The target is an anti-sigma factor antagonist from a Pseudomonadota bacterium.

Target sequence: MRWLKLPRRGVRRMNVTSRTEDGVVIVSVEGRVHRERARQFMLEAKLAIGDQWGGRVLLDCQNMTYISTAGLREVLLIAKKISRHQGRFAICTLAEGIDRAFEVIGFDQIIDIHKSSEAALASIS

Starting binder sequence: MDEELLRKIKEAAEKNPGYRKEMVNVFAQPPSNPKNGDVELFRRLAKIIPELKDVFLEQAKEAAKQ

Computed backbone of the complex, before any changes:
Amino acid sequence: MRWLKLPRRGVRRMNVTSRTEDGVVIVSVEGRVHRERARQFMLEAKLAIGDQWGGRVLLDCQNMTYISTAGLREVLLIAKKISRHQGRFAICTLAEGIDRAFEVIGFDQIIDIHKSSEAALASIS
Amino acid sequence: MDEELLRKIKEAAEKNPGYRKEMVNVFAQPPSNPKNGDVELFRRLAKIIPELKDVFLEQAKEAAKQ
């Protein structure tokens, strides 16, 4: 059983995808945003947003199971950049433990956070 | 960040609501060295929340090992 304590190799730990619906760039993050993956997350999110920093962006966290402090910082930086370009940004479907971390740190003071994608889309329309 | 650390931060912020704004500002600051981002973050948090200084400095020490 000793080998079971090591991370499984070849298993994808994080996946970032995107789509555009009715002018909203929807960035979906799946899995674990570990410290080592935070820069990758930021780069993939920036690629998905493209020139839409002044537009409407939704981060869909329905399948995100973990986020590191580095990941949290990257989310905040994305939100601030969108705000500087007078865009709109929301986050939806955070797992309960992660939602609590956002609240404790105070991210909810500057980021629209919603329990559903429908509510989040309404908030940035 | 683990649940026990989050609980301690929540308790401090309940006694001093200004900490939440200060924490957001600290998180927004880019690290001067990206490889030391977590170390810098925790050291900055230790400065703004003195009742959790030792807890945050231990977190910075652990981050430096990684």

All structures and binding effects here are computed predictions, not laboratory measurements.

The first design changes the binder's Ala13 to Ser in helix 1 and Asn36 to Leu in a loop, where neither residue holds a lasting contact with the target. Predicted engagement intensifies greatly. Ser13 only grazes the target's Val104 and Leu36 stays off the interface, so the contacts don't explain the gain. This design becomes the template, the best so far, on which further substitutions are made.

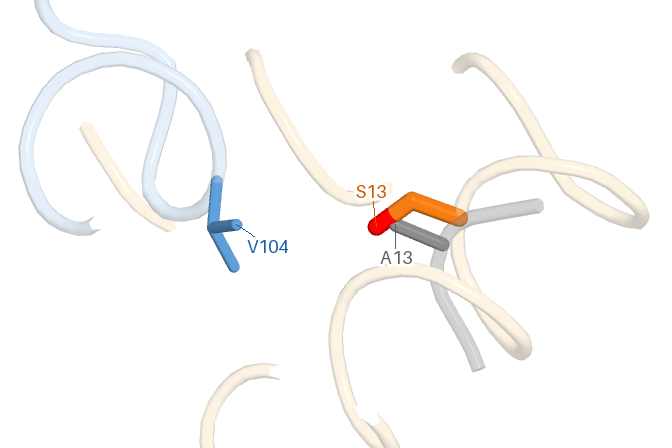
Ala13 to Ser near the target's Val104, with the old side chain gray, the new one orange and target residues blue. Only one of the repeated predictions is pictured each time, with dashes for its possible hydrogen bonds; only those that persist from model to model count as bonds in the text.

Next come Met1 to Phe, Asp38 to Gly and Leu41 to Val. Met1 rests on the target's Ile105, while in helix 3 Asp38 hydrogen-bonds to the target's Thr69 and Leu41 leans on it. Here the substitutions sharply lower predicted binding, so the template stays. Phe1 still meets Ile105, but the hydrogen bond disappears and Val41 falls short of the target. Shortening both side chains probably loosens the hold on Thr69, and glycine may also destabilize the helix.

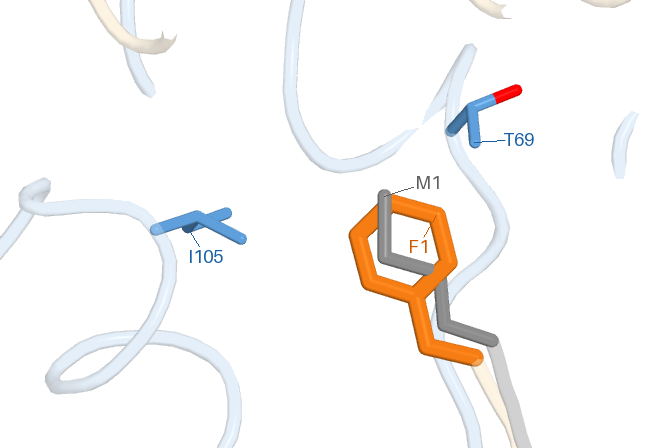
Met1 to Phe, with the target's Thr69 and Ile105.

Ile49 to Phe, in a loop, and Gln59 to Glu, in helix 4, both replace residues away from the interface. Applied to the template, they yield a much looser predicted binder and are dropped. Neither new residue reaches the target. An effect on the binder's own fold is possible, but the contacts offer no explanation.

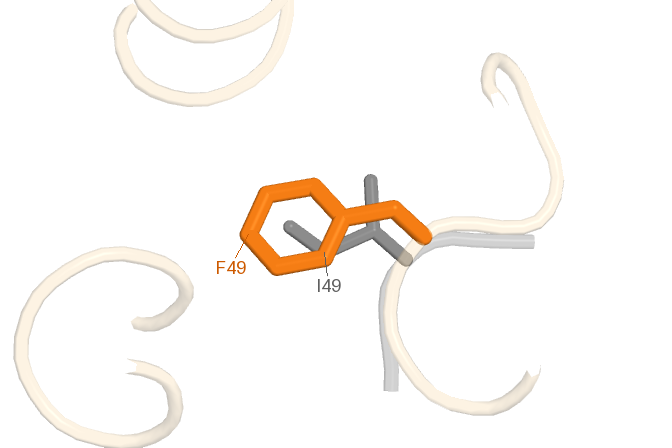
Ile49 to Phe, with no target residue close enough to draw.

The next design combines Ser13 to Thr, Gln29 to Glu and Ser32 to Gly. Ser13 skims the target's Val104, loop residue Gln29 hydrogen-bonds through its backbone to the target's Arg73, and Ser32 has no regular partner. By the model's reckoning, this variant binds far more weakly than the template. The substituted positions keep their contacts, but the binder's Phe27 and Leu41 lose the target's Leu72 and Thr69, respectively. A more flexible loop might be disturbing the neighboring helices.

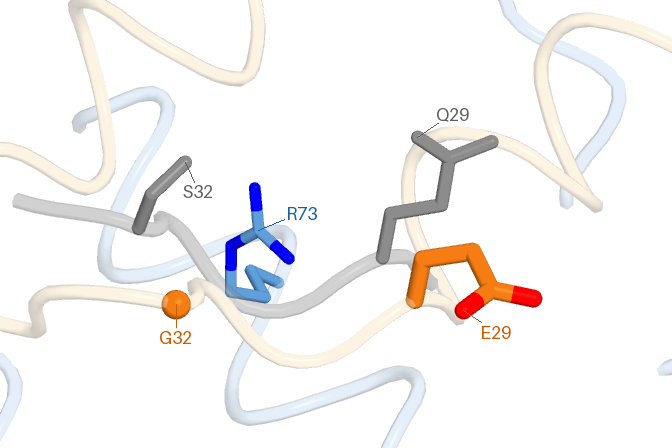
Gln29 to Glu and Ser32 to Gly, with the target's Arg73.

Leu6 to Gln and Lys10 to Leu alter helix 1, where both residues lie against the target's Val104 and Leu6 also covers Ala101. Predicted affinity ends up well below the template's. Gln6 keeps those neighbors and adds the target's Arg100, Leu10 makes only glancing contact, and Met1 leaves the target's Ile105. A polar amide is probably a poor cover for this hydrophobic patch.

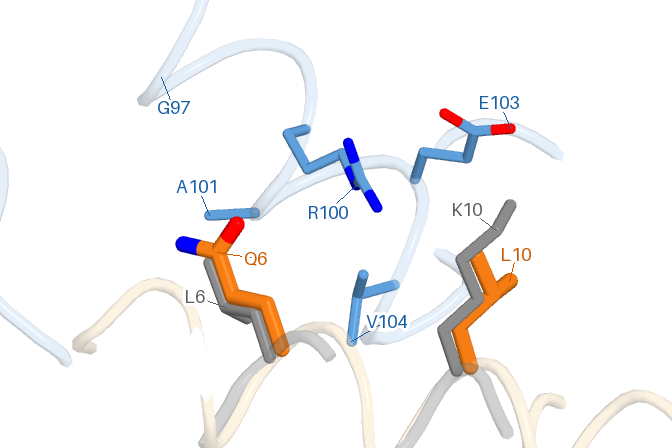
Leu6 to Gln and Lys10 to Leu, with the target's Arg100, Ala101 and Val104.

Lys10 to Ala comes with Val24 to Asn and Phe27 to Tyr in helix 2. Lys10 touches the target's Val104, Val24 sits against its Leu76, Gly106 and Phe107, and Phe27 against its Leu72, Ile105 and Phe107. Predicted engagement wanes drastically. The model cannot place this binder reliably, perhaps because an amide and a hydroxyl are costly to bury on such a greasy surface.

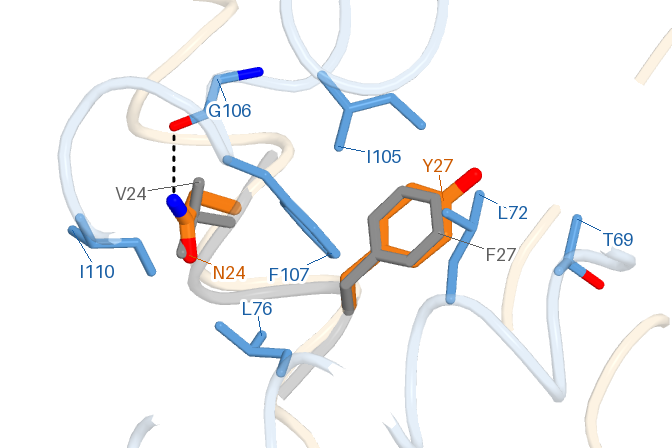
Val24 to Asn and Phe27 to Tyr, with the target's Leu72, Leu76, Ile105 and Phe107.

Now take Arg20 to Lys, Asp38 to Thr and Phe42 to Tyr. Arg20, in helix 2, hydrogen-bonds to the backbone of the target's Glu103, forms a salt bridge with Asp108 and contacts Gly106 and Gln109. Asp38 bonds to the target's Thr69, and Phe42 has no stable contact. Here predicted binding rises, and all three substitutions enter the template.

Lys20 gives up the salt bridge but keeps the Glu103 bond and reaches the target's Val104. Thr38 meets the target's Arg35, while Tyr42 lies against Thr69 and takes over hydrogen bonding to it. An aromatic ring with a hydroxyl plausibly suits threonine's mix of polar and nonpolar groups, though no substitution is tested alone.

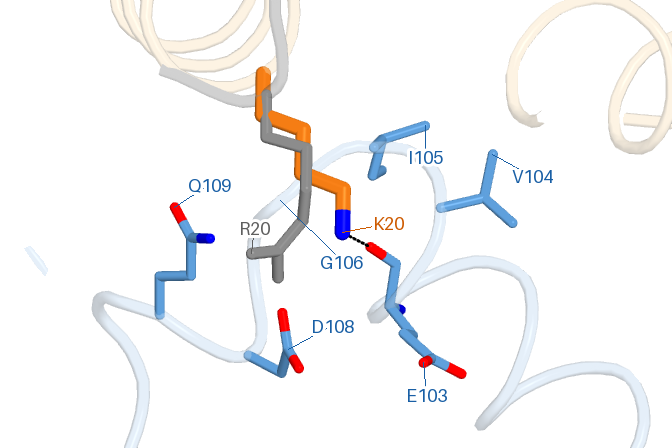
Arg20 to Lys, with the target's Glu103, Val104, Gly106 and Asp108.

Leu6 to Met and Ile9 to Ser replace two helix 1 residues that cover the target's Val104, with Leu6 also on Ala101. The pair yields a far looser predicted binder, and the template stands. No dependable binding arrangement emerges. Serine removes much of the hydrophobic surface at position 9, and flexible methionine may fit less snugly than leucine.

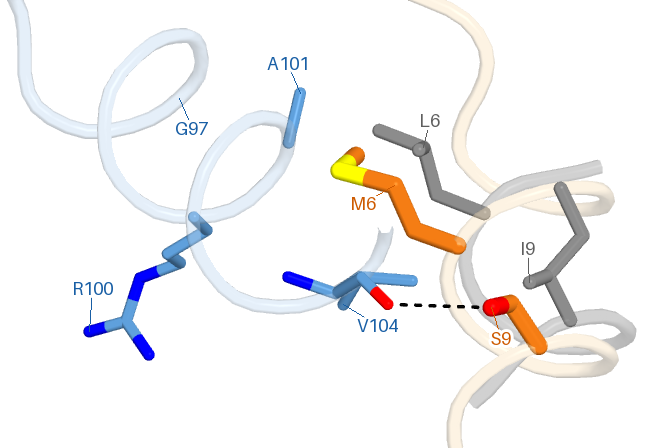
Leu6 to Met and Ile9 to Ser, with the target's Ala101 and Val104.

Phe27 to Leu is paired with Glu40 to Gln. In this template Phe27 spans the target's Thr69, Leu72, Arg73 and Phe107, while Glu40 is off the interface. The model rates the variant a much weaker binder. Leu27 retains only Arg73 and Phe107, and Tyr42 loses its hydrogen bond. Despite new contacts at Met1 and Leu41, leucine seems too small to replace the ring.

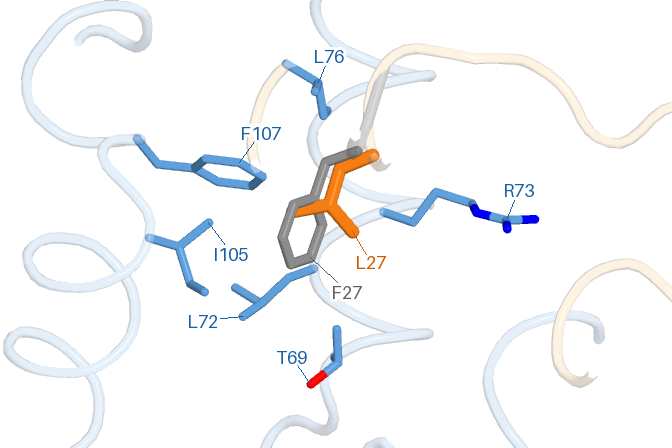
Phe27 to Leu, with the target's Thr69, Leu72, Arg73 and Phe107.

Leu6 to Tyr and Ala63 to Leu follow. Leu6 covers the target's Ala101 and Val104, and Ala63, in helix 4, brushes its Arg35. Predicted affinity diminishes relative to the template. Both positions keep their partners, but Met1 slips off the target's Ile105, suggesting that the larger ring crowds the start of the chain.

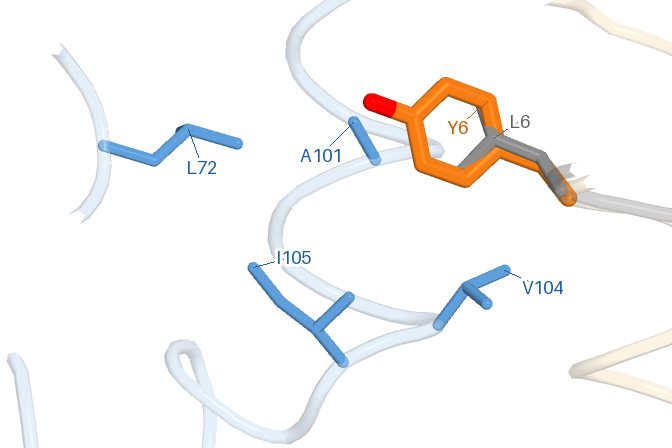
Leu6 to Tyr, with the target's Ala101, Val104 and Ile105.

Phe27 to His and Pro31 to Tyr change the helix 2 ring and a loop proline, both in contact with the target's Arg73. Predicted engagement falls steeply, and the binder's placement becomes uncertain. Histidine is smaller and more polar than phenylalanine, which likely suits the hydrophobic surroundings poorly, although Tyr31 may contribute.

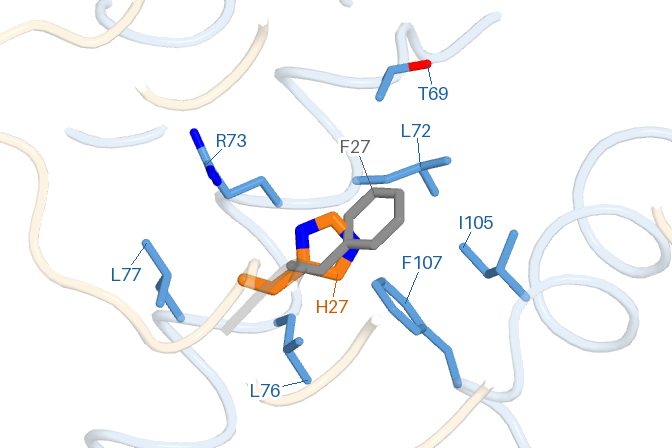
Phe27 to His overlaid on the template's pose, with the target's Leu72, Arg73 and Phe107.

Another design has Met1 to Ile, Ile9 to Tyr and Pro31 to Tyr. Met1 touches the target's Thr69 and Ile105, Ile9 its Val104, and Pro31 its Arg73. Here predicted binding drops a long way. The binder shifts, Ile1 loses the target, and Phe27 leaves the target's Leu72. Tyr31 still meets Arg73 and Tyr9 even gains a hydrogen bond to the Val104 backbone, but the added bulk may be pushing the binder out of position.

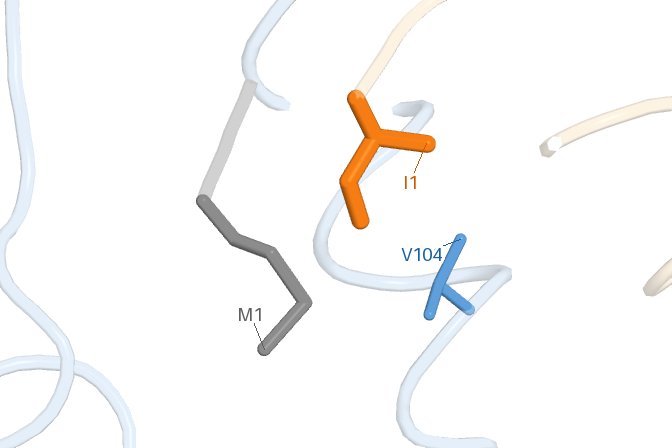
Met1 to Ile, with the template overlaid on the new pose and the target's Val104 drawn.

Met23 to Ile, Val24 to Trp and Phe27 to Ile rework the face of helix 2. Met23 contacts the target's Ile105, Val24 its Gly106, Phe107 and Ile110, and Phe27 reaches from its Thr69 to Phe107. Applied together, they give a much looser predicted binder, with no trustworthy docked structure. All the replacements are hydrophobic, so shape probably matters too: tryptophan is far larger than valine, and isoleucine lacks a flat ring.

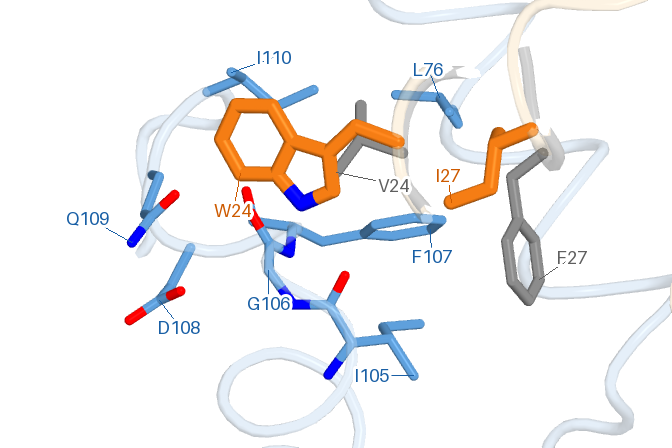
Val24 to Trp and Phe27 to Ile overlaid on the template's pose, with the target's Leu76, Phe107 and Ile110.

Met23 to Lys and Gln66 to Phe replace residues that touch the target's Ile105 and Arg35, respectively. By the model's reckoning, the variant is far weaker than the template. Its position on the target is unresolved, and putting a charge against hydrophobic Ile105 is a plausible cause.

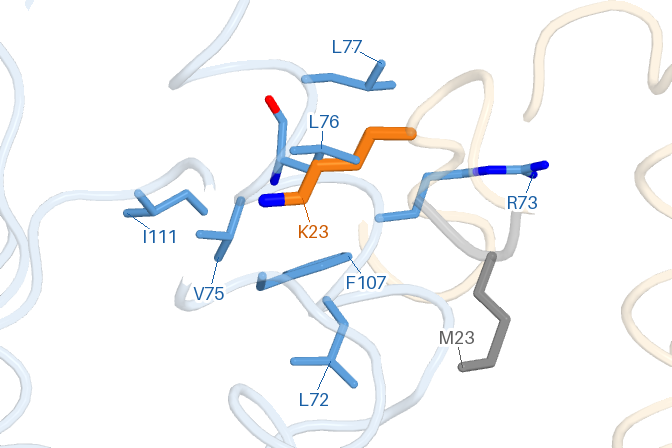
Met23 to Lys overlaid on the template's pose, with the target's Leu72, Leu76 and Phe107.

Val26 to Ala accompanies two reversions, Thr38 to Asp and Tyr42 to Phe. Val26 grazes the target's Arg73, Thr38 meets its Arg35, and Tyr42 bonds to its Thr69. Predicted affinity is lower than the template's. Asp38 regains its Thr69 bond, but Phe42 hardly reaches that residue and Ala26 loses contact. This supports a benefit from the Thr38 and Tyr42 pairing, though Ala26 clouds the comparison.

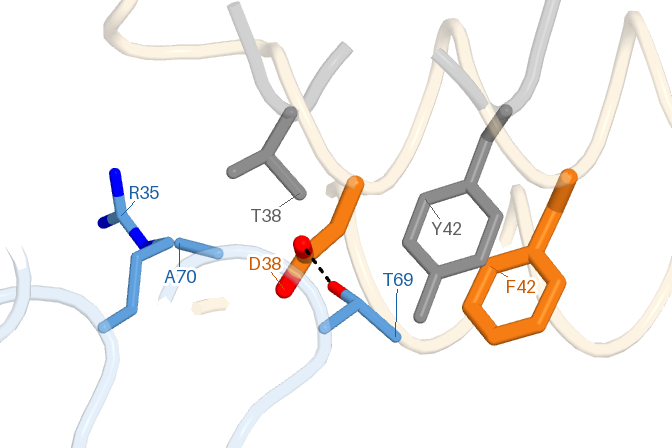
Thr38 to Asp and Tyr42 to Phe, with the target's Arg35, Thr69 and Ala70.

Ala28 to Tyr and Thr38 to Ala change residues lying against the target's Lys80 and Arg35, respectively. Predicted engagement wanes, leaving the template in place. Tyr28 adds the target's Leu76, but Ala38 makes only faint contact, Tyr42 loses its hydrogen bond and Leu41 leaves the target's Arg73. The gain on helix 2 apparently fails to offset a looser helix 3.

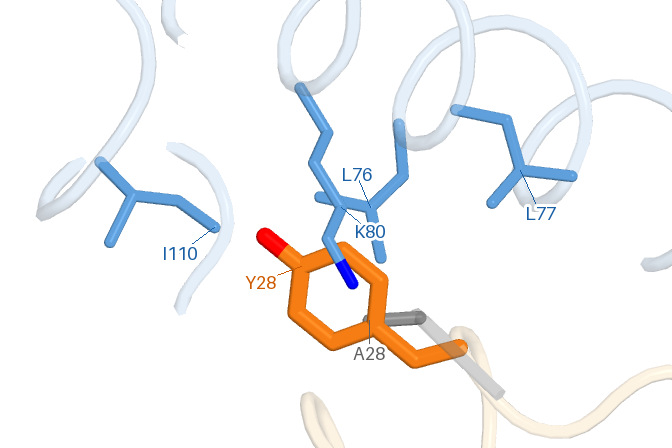
Ala28 to Tyr, with the target's Leu76 and Lys80.

Lys10 to Ser and Pro31 to Asp replace residues resting on the target's Val104 and Arg73, respectively. Here predicted binding rises, and both substitutions join the template. Ser10 keeps Val104, Asp31 forms a salt bridge with Arg73, and Thr38 gains the target's Ala70, although Phe27 loses its Leu72. The new charge pair is an attractive explanation, but removing a lysine near the target's Arg100 could also help.

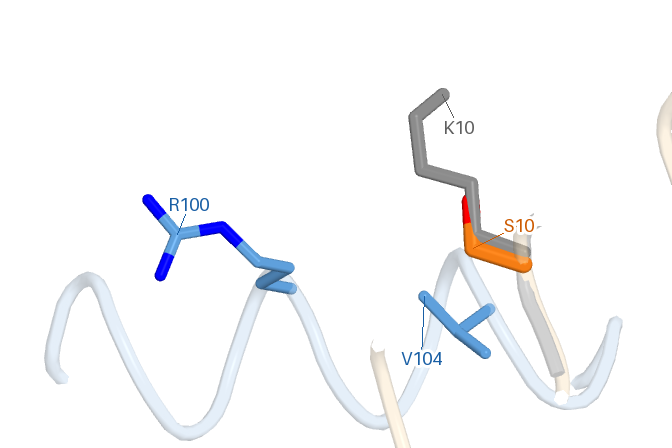
Lys10 to Ser, with the target's Arg100 and Val104.

Lys20 to Met is combined with Thr38 to Met. Lys20 bonds to the backbone of the target's Glu103 and touches its Val104, Gly106 and Gln109, while Thr38 sits on its Ala70. The pair yields a looser predicted binder and is not kept. Met38 adds the target's Thr69, but Met20 retains only Gly106. Methionine's side chain cannot donate the hydrogen bond, which may account for the loss.

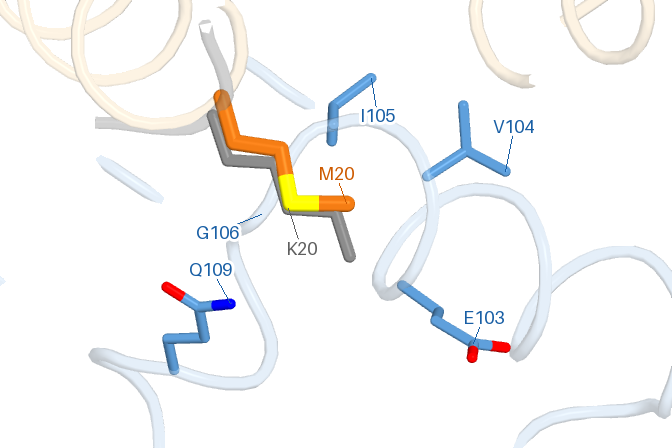
Lys20 to Met, with the target's Glu103, Val104, Gly106 and Gln109.

The best design overall carries Ser10, Ser13, Lys20, Asp31, Leu36, Thr38 and Tyr42. It is predicted to bind far better than the start, with a confidently modelled interface.

Final binder sequence: MDEELLRKISEASEKNPGYKKEMVNVFAQPDSNPKLGTVELYRRLAKIIPELKDVFLEQAKEAAKQ

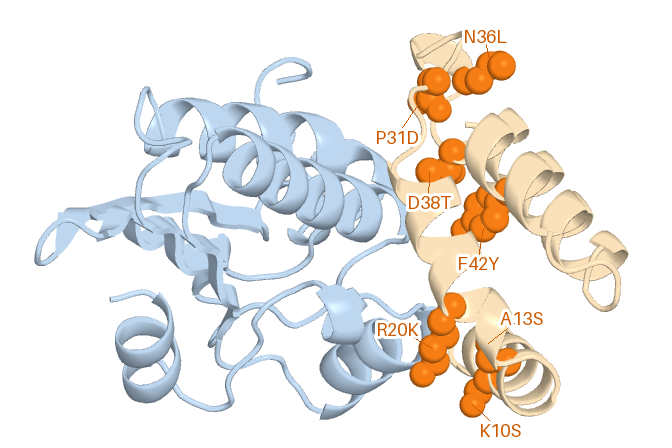
The final complex, with the target pale blue, the binder pale orange and side chains that differ from the start as orange spheres.

For this target, the predictions favor a closely fitted hydrophobic center. The binder's Leu6 and Ile9 cover the target's Val104, Met1 and Met23 meet its Ile105, and compact Val24 and aromatic Phe27 lie against its Phe107. Around that center, they favor a hydrogen-bond donor such as lysine at position 20 for the target's Glu103 backbone, an acid at 31 for its Arg73, and tyrosine at 42 for its Thr69, alongside threonine at 38. Serine works at 10 and 13, and the unexplained gain with Ser13 and Leu36 argues for keeping both.

The predictions disfavor polar or charged residues in the center, large rings at 6, 9 or 24, any tested replacement of Phe27, and trimming helix 3 near the target's Thr69. Since every design combines substitutions, each preference at a single position remains an inference.